# Fitting a nanobody to a bacterial endonuclease

The site on this endonuclease, from the Bacteroidota/Chlorobiota group, is chemically mixed. A strand and neighboring helices present aromatic and aliphatic side chains among acidic and basic ones. A binder has to cover the greasy parts without stranding a charge or polar group away from water. Every structure and binding outcome described here is a computational prediction, not a measurement.

Target sequence: MAEKHYVYVLKSEVDGRLYKGMTQNLELRLSQHNGGKVKSTKGYMPWVLVYHEIFETRQEARLREKYLKSGAGREFLKDILAA

Starting nanobody (VHH): QVQLQESGGGLVQAGGSLRLSCAASGSLFRDSEMGWYRQAPGKLRELVAAISSSGSTGYADSVKGRFTISRDNAKNTVYLQMNSLKAEDTAVYYCNAVSKEGPGGMQYWGQGTQVTVSS

A model of the two together, with the target as the first chain:
């Protein structure tokens, strides 16, 4: 049974940094970040969801997440979020 | 709406070269990320190369140094130059566009073009 796999981008309201991750439940994951339950992001709460993409498979989502963490992916996000 | 049309696929000998083109129609090409994916029989579709609206590129490790993605915004066209082709490059190649529509990235896909690399 196909499940939705999200690649998402959060922006810190503290300093504007971006966090990129993947999840099957976007609302739950955002609440975990903003509830201080994620070690890597709790120091920069609160976080706002600024972008996401949906994939049919975990593998597709993982490959896209890797791309968005690359230099080219950073430039893509800079361009699309400025719009 | 973005509509994508691939061309340039075909049969090529190993070590050879092929250039794929993808013509985009619609109003969002200049602001979209463009990319090429491929799918071989029995495998999941994988990213091959992507190019941002500002021209920054990314490549799968398996094609680095052999493939080059480029875009011509005046012609609304993205290209994939494929050199030093190998049998494992045999796949259907799909053009992809990602544009921001609201809070999400909307993906658009072409119908695909077959690339077959023979020994």
């Amino acid at each position: 049974m196909a499940e939705k796999h999200y690649v998402y981008v959060l922006k810190s309201e503290v300093d504007g940094r971006l966090y990129k991750g993947m999840t099957q439940n976007l609302e739950l994951r955002l609440s975990q970040h903003n509830g201080g339950k994620v070690k890597s992001t709790k120091g920069y709460m609160p976080w706002v969801l600024v972008y996401h993409e949906i994939f049919e498979t975990r593998q597709e989502a993982r490959l896209r997440e890797k791309y968005l963490k690359s230099g080219a992916g950073r430039e893509f996000l800079k361009d699309i979020l400025a719009a | 709406q973005v509509q994508l049309q691939e061309s340039g696929g075909g049969l090529v000998q190993a070590g050879g070269s092929l250039r794929l083109s993808c013509a985009a129609s619609g109003s969002l090409f200049r602001d979209s990320e463009m990319g090429w994916y491929r799918q071989a029989p029995g495998k999941l579709r994988e990213l091959v190369a992507a190019i941002s609206s500002s021209g920054s590129t990314g490549y799968a490790d398996s094609v680095k140094g052999r493939f080059t993605i480029s875009r011509d915004n005046a012609k609304n066209t993205v290209y994939l130059q494929m050199n030093s082709l190998k049998a494992e490059d045999t796949a259907v190649y799909y053009c992809n566009a990602v544009s921001k529509e609201g809070p999400g990235g909307m993906q658009y896909w072409g119908q695909g073009t077959q690339v077959t690399v023979s020994s």

Residues are numbered sequentially along each chain, not by an antibody scheme. Each variant is made from the working design, the best so far, and compared with it. The starting nanobody cannot be placed reliably on the target.

## 1. G105P

Upon G105P, in CDR3, the complex is predicted to form less readily. Proline stiffens a loop and removes a backbone NH, but neither version has a trustworthy pose, so contacts cannot explain the result. Gly105 stays.

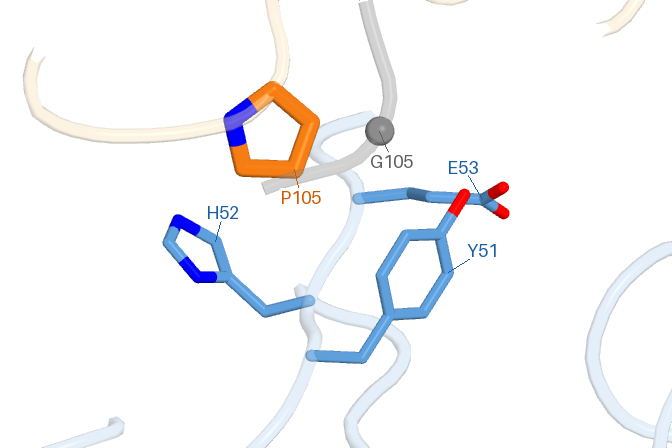
G105P near target Tyr51, His52 and Glu53, with the old side chain gray, the new one orange and target residues blue. Each close-up shows one of several predicted models, with close polar atoms joined by dashes; only those that persist from model to model count as bonds in the text.

## 2. S56T, G58K and S99D

Under S56T and G58K in CDR2, together with S99D in CDR3, predicted affinity goes down. The binding mode remains uncertain, and no single replacement can be blamed. All three are dropped.

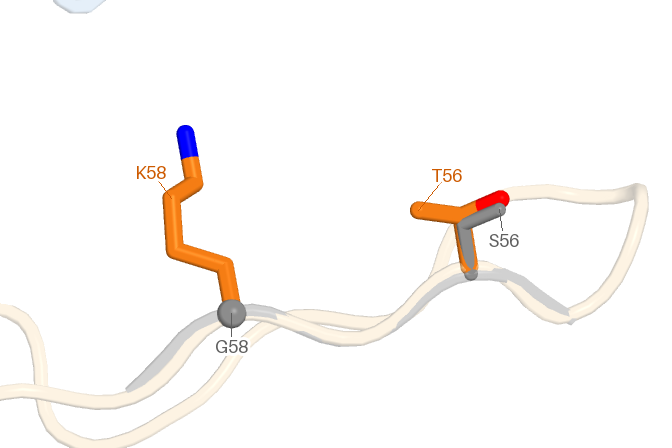
S56T and G58K, with the old binder laid onto the new pose and no target residue close enough to draw.

## 3. S52T

In the S52T variant, modelled recognition of the target improves over the working design. A credible pose now appears, with this CDR2 threonine against the target's helical Phe76. Threonine keeps serine's hydroxyl and adds a methyl, which plausibly suits an aromatic neighbor. Thr52 is carried forward.

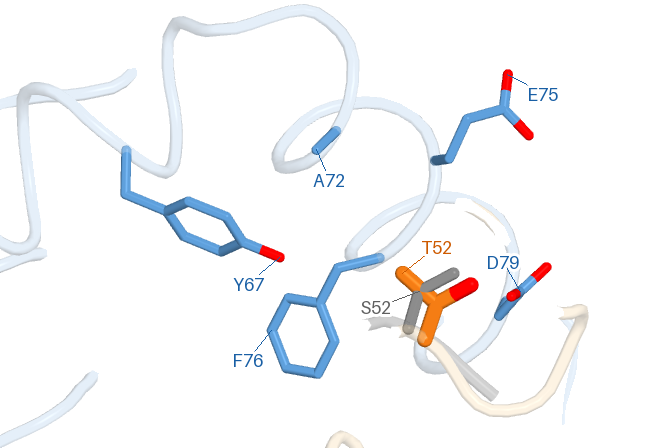
S52T with target Tyr67, Ala72, Glu75, Phe76 and Asp79.

## 4. G104Q

One would expect the G104Q variant to bind much more tightly than the working design. Gly104, in CDR3, only grazes the target's strand at Tyr51 and His52. Glutamine lies against His52 and Ile54, and the binder's Lys100 gains contact with target Tyr51. The new side chain probably fills empty space and helps seat the loop along the strand. Gln104 is kept.

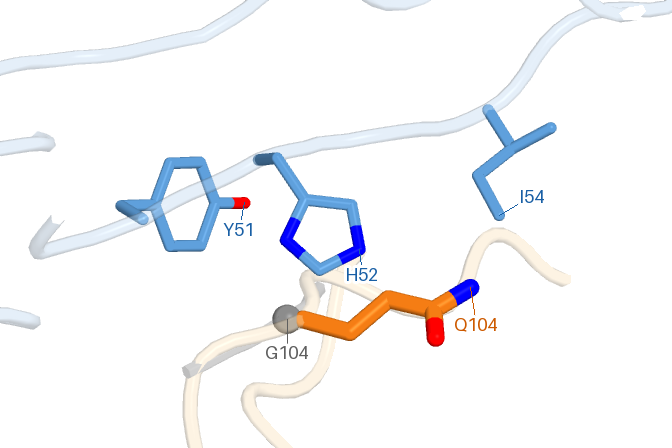
G104Q with target Tyr51, His52 and Ile54.

## 5. S53I

The likely effect of S53I is that binding gets neither stronger nor weaker. In CDR2, isoleucine turns a glancing contact with target Asp79 into real packing, and the backbone of binder Ser54 gains a hydrogen bond to that aspartate. Hydrocarbon is a poor partner for a carboxylate, which may explain the lack of benefit. Ser53 stays.

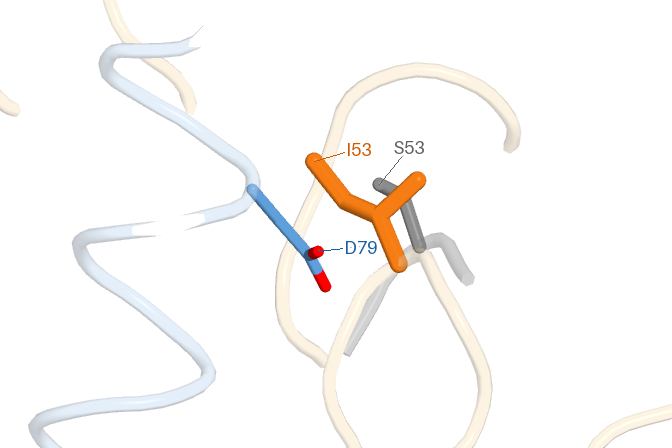
S53I beside target Asp79.

## 6. T57M

T57M leaves predicted binding essentially unchanged. Both side chains merely brush target Ala72, so this CDR2 position seems peripheral. A new contact between the binder's framework Tyr37 and target Leu63 brings no evident gain. Thr57 stays.

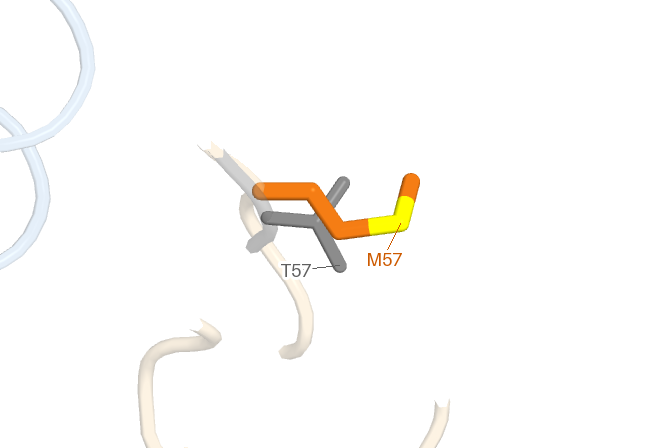
T57M, with no target residue close enough to draw.

## 7. S53R

Upon S53R, the modelled complex forms more readily. Where serine hardly reaches target Asp79, arginine rests against it and makes a salt bridge. It also hydrogen-bonds to the aspartate's backbone and engages that residue through its own backbone, although binder Thr52 loses its hydrogen bond to Asp79. Since isoleucine's bulk did not help, a long, positively charged side chain appears to be the better match. Arg53 is kept.

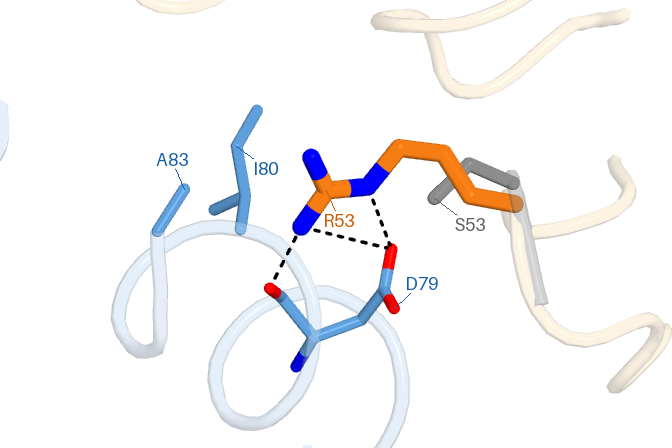
S53R with target Asp79, Ile80 and Ala83.

## 8. P103Y

Under P103Y, computed affinity holds steady. Tyrosine preserves this CDR3 position's main-chain hydrogen bond with the backbone of target His52 and adds packing against target Val50. Meanwhile, the salt bridge from binder Glu33 to target Arg64 disappears, so gain and loss may cancel. Pro103 stays.

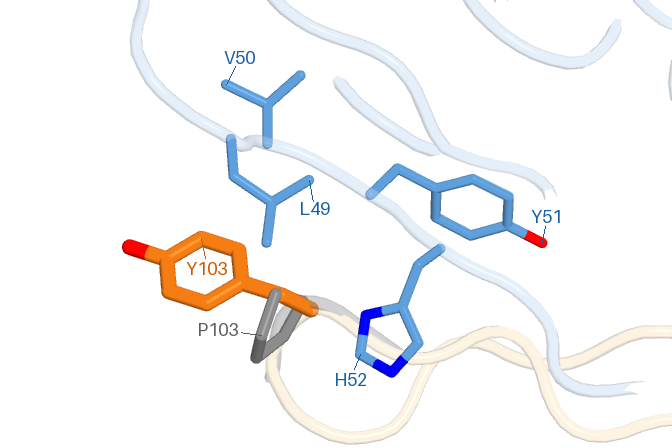
P103Y along target Leu49, Val50, Tyr51 and His52.

## 9. Q107F

In the Q107F variant, predicted recognition is better than in the working design. Gln107, in CDR3, rests on target Phe55, whereas phenylalanine covers Glu53 and Arg64 as well. A flat ring suits both an aromatic partner and the long stems of charged side chains. That wider coverage apparently outweighs the loss, here too, of binder Glu33's salt bridge to Arg64. Phe107 is kept.

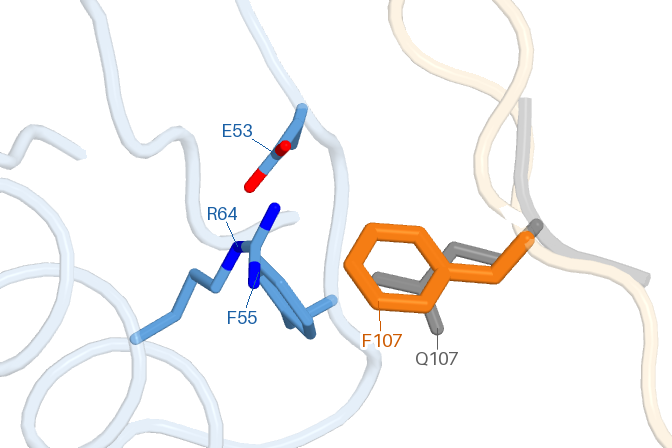
Q107F with target Glu53, Phe55 and Arg64.

## 10. V98N

One would expect the V98N variant to bind far more weakly than the working design. Val98, at the base of CDR3, sits against target Phe76. Asparagine gives up that contact and only skims target Arg64. A polar amide is costly to strip of water, and it is probably a poor substitute for hydrocarbon beside this ring. Val98 stays.

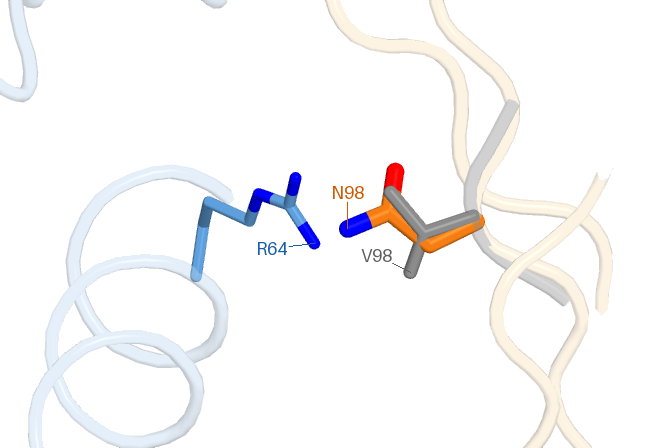
V98N near target Arg64, with the old binder laid onto the new pose.

## 11. K100R

K100R is likely to make binding neither stronger nor weaker. Both CDR3 side chains lie against target Tyr51, Ile80 and Leu81, and arginine adds hydrogen bonds to the target backbone at Val50 and Ile80. The shared packing may be what matters, since new hydrogen bonds often just replace bonds to water. Lys100 stays.

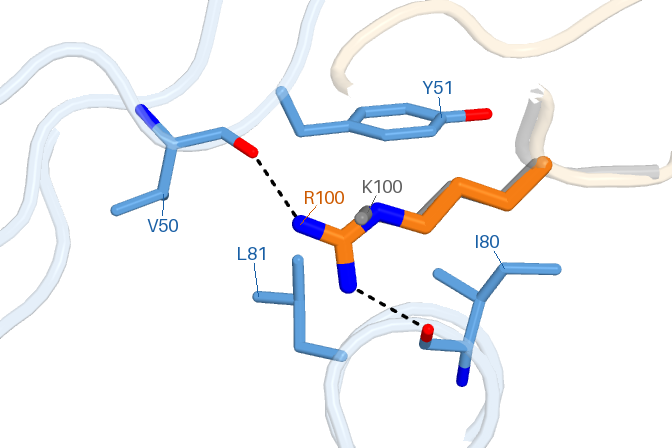
K100R with target Val50, Tyr51, Ile80 and Leu81.

## 12. A50P, V98I and P103I

Together, A50P, V98I and P103I strengthen predicted binding. In CDR2, Pro50 settles against target Tyr67, which alanine only grazed. In CDR3, Ile98 keeps valine's contact with target Phe76. Ile103 retains the main-chain hydrogen bond and packing with target His52 while reaching Leu49 and Val50. Broader nonpolar contact is a reasonable explanation, but this variant cannot apportion the credit. All three are carried forward.

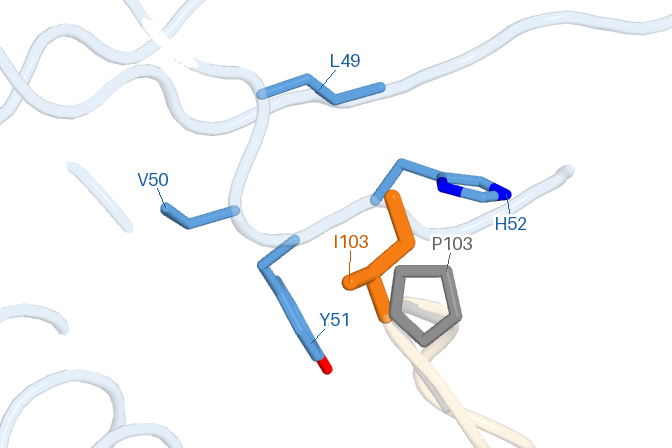
P103I along target Leu49, Val50, Tyr51 and His52.

## 13. G105S

Upon G105S, the complex is expected to form less readily. Serine keeps glycine's main-chain hydrogen bond with target His52, adds another to that backbone and touches target Tyr51 and Glu53. Binder Ser54 also gains a hydrogen bond to target Asp79.

The cost shows in the neighbors: binder Gln104 leaves target Ile54, and binder Phe107 leaves target Phe55 and Arg64. Even a small side chain seems to push CDR3 out of position. Gly105 stays.

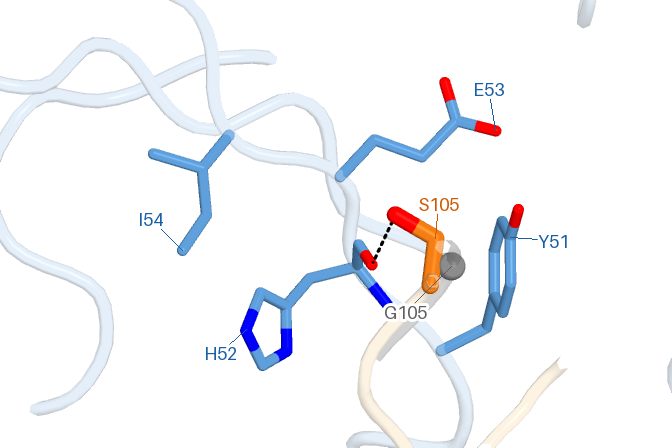
G105S with target Tyr51, His52, Glu53 and Ile54.

## 14. R53K

Under R53K, predicted affinity is about level. Lysine still lies against target Asp79 and bonds to it through the binder backbone, but loses the salt bridge and the hydrogen bond to the aspartate's main chain. Binder Ser54 gains a hydrogen bond to Asp79, perhaps compensating. A long basic side chain thus seems sufficient, even without a direct ion pair. Arg53 stays.

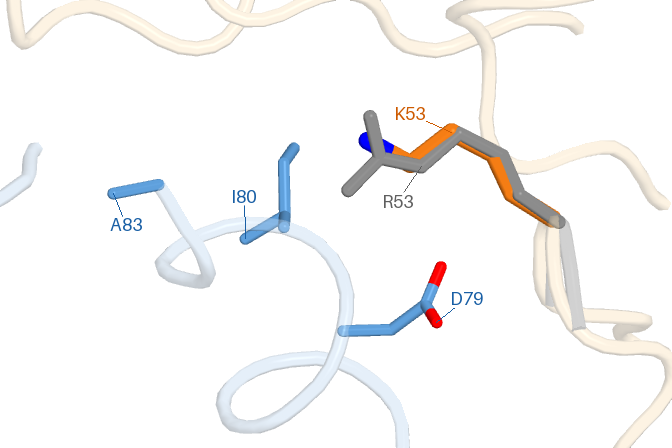
R53K with target Asp79, Ile80 and Ala83.

## 15. G105H

In the G105H variant, modelled recognition is much poorer than in the working design. Glycine's backbone pairs with that of target His52, but with histidine the binder has no dependable pose at all. There is probably no room for a ring so close to the strand. The replacement is dropped.

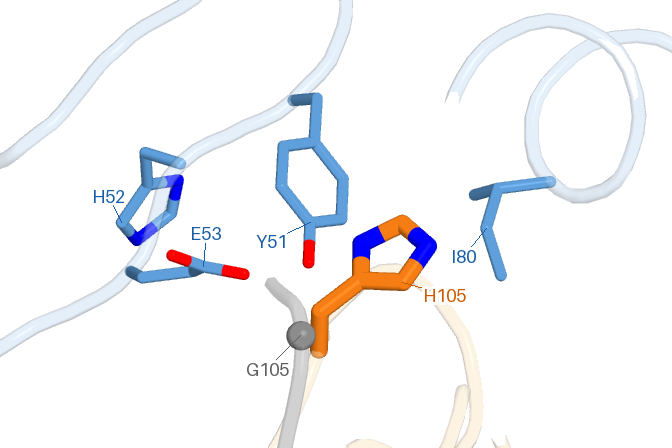
G105H with target Tyr51, His52, Glu53 and Ile80.

## 16. G105L

One would expect G105L to leave the nanobody binding far more weakly. The pose that held glycine against the backbone of target His52 again gives way to an uncertain one. Nonpolar leucine fares as poorly as polar histidine, which points to size or backbone geometry as the problem. Gly105 stays.

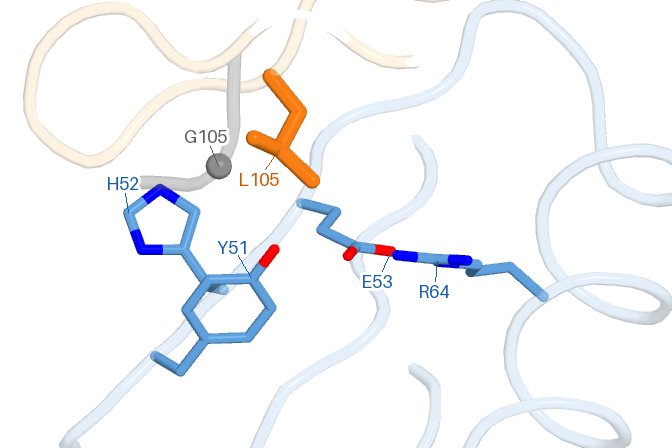
G105L with target Tyr51, His52, Glu53 and Arg64.

## 17. I98V

The likely effect of I98V, which restores the original residue, is little change in binding. Valine and isoleucine both contact target Phe76, so either branched hydrocarbon appears adequate. This suggests that the gain in variant 12 comes from A50P, P103I or both. Ile98 stays.

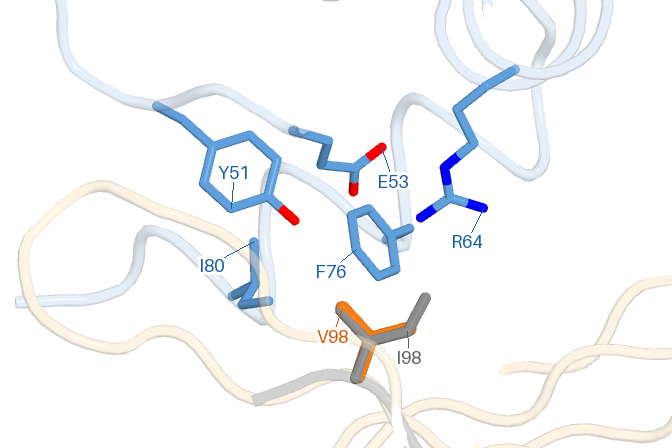
I98V with target Tyr51, Glu53, Arg64, Phe76 and Ile80.

## 18. G105Y

G105Y greatly weakens predicted binding. In place of glycine's close backbone pairing with target His52, the binder can no longer be positioned with confidence. Tyrosine's bulk fits the inference that this part of CDR3 has no space for a side chain. Gly105 stays.

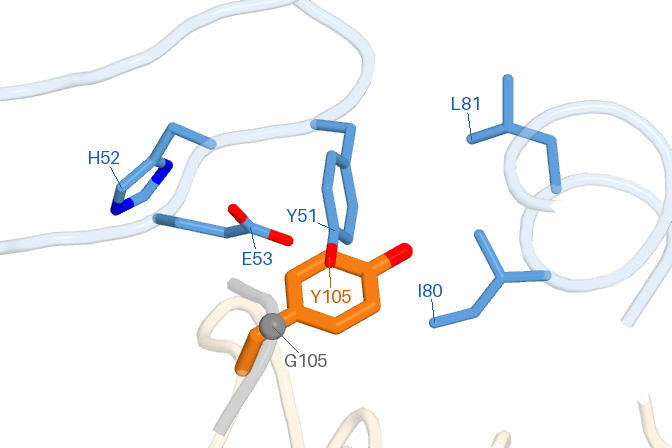
G105Y laid onto the earlier design's pose, with target Tyr51, His52, Glu53, Ile80 and Leu81.

## 19. E33S

Upon E33S, the complex is predicted to form about as readily. Glu33, in CDR1, contacts target Phe76, Asp79 and Ile80, but puts its negative charge close to the aspartate's. Serine removes that repulsion and keeps only the Phe76 contact, so the relief may be offset by lost packing. Glu33 stays.

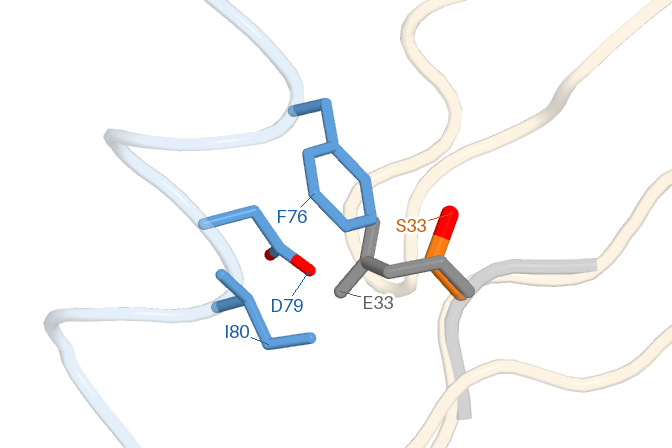
E33S with target Phe76, Asp79 and Ile80.

## The resulting design

The best design overall is variant 12, which carries A50P, S52T, S53R, V98I, P103I, G104Q and Q107F. Its interface is modelled with confidence, and it is predicted to bind far better than the starting nanobody.

Final sequence: QVQLQESGGGLVQAGGSLRLSCAASGSLFRDSEMGWYRQAPGKLRELVAPITRSGSTGYADSVKGRFTISRDNAKNTVYLQMNSLKAEDTAVYYCNAISKEGIQGMFYWGQGTQVTVSS

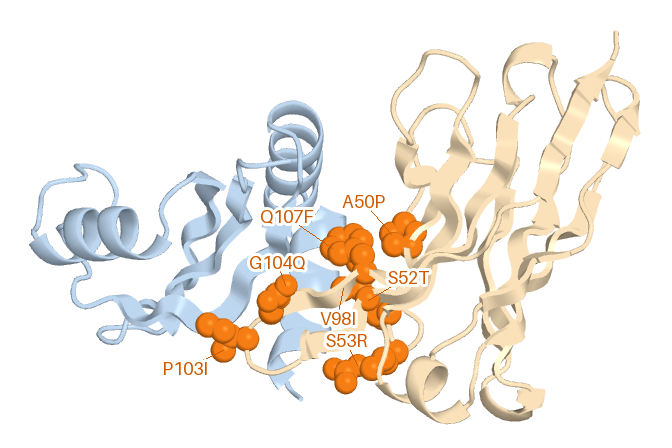
The whole final complex, with the target pale blue, the binder pale orange and side chains that differ from the start as orange spheres.

## What this target wants

Along the target's strand, the predictions favor a CDR3 that lies close, with binder positions 103 and 105 hydrogen-bonding to the His52 backbone. Position 105 needs glycine. Glutamine at 104 covers target His52 and Ile54, and phenylalanine at 107 spans target Glu53, Phe55 and Arg64. Isoleucine at 103 reaches target Leu49 and Val50, though its separate contribution is untested. Lysine or arginine at 100 links target Tyr51 to the helical Ile80.

On the helices, the predictions favor valine or isoleucine at binder position 98 against target Phe76, and arginine or lysine at 53 beside target Asp79. Threonine is preferred to serine at 52, and it too ends up against Asp79. The binder's Pro50 and framework Leu47 cover target Tyr67, while its Leu44 meets target Gln59.

The models argue against any of the tested side chains at 105, especially large ones, and against a polar amide at 98. The replacements tried at 33 and 57 offer nothing. Extra contacts alone do not ensure better predicted binding, particularly when they come at the expense of CDR3's fit along the strand.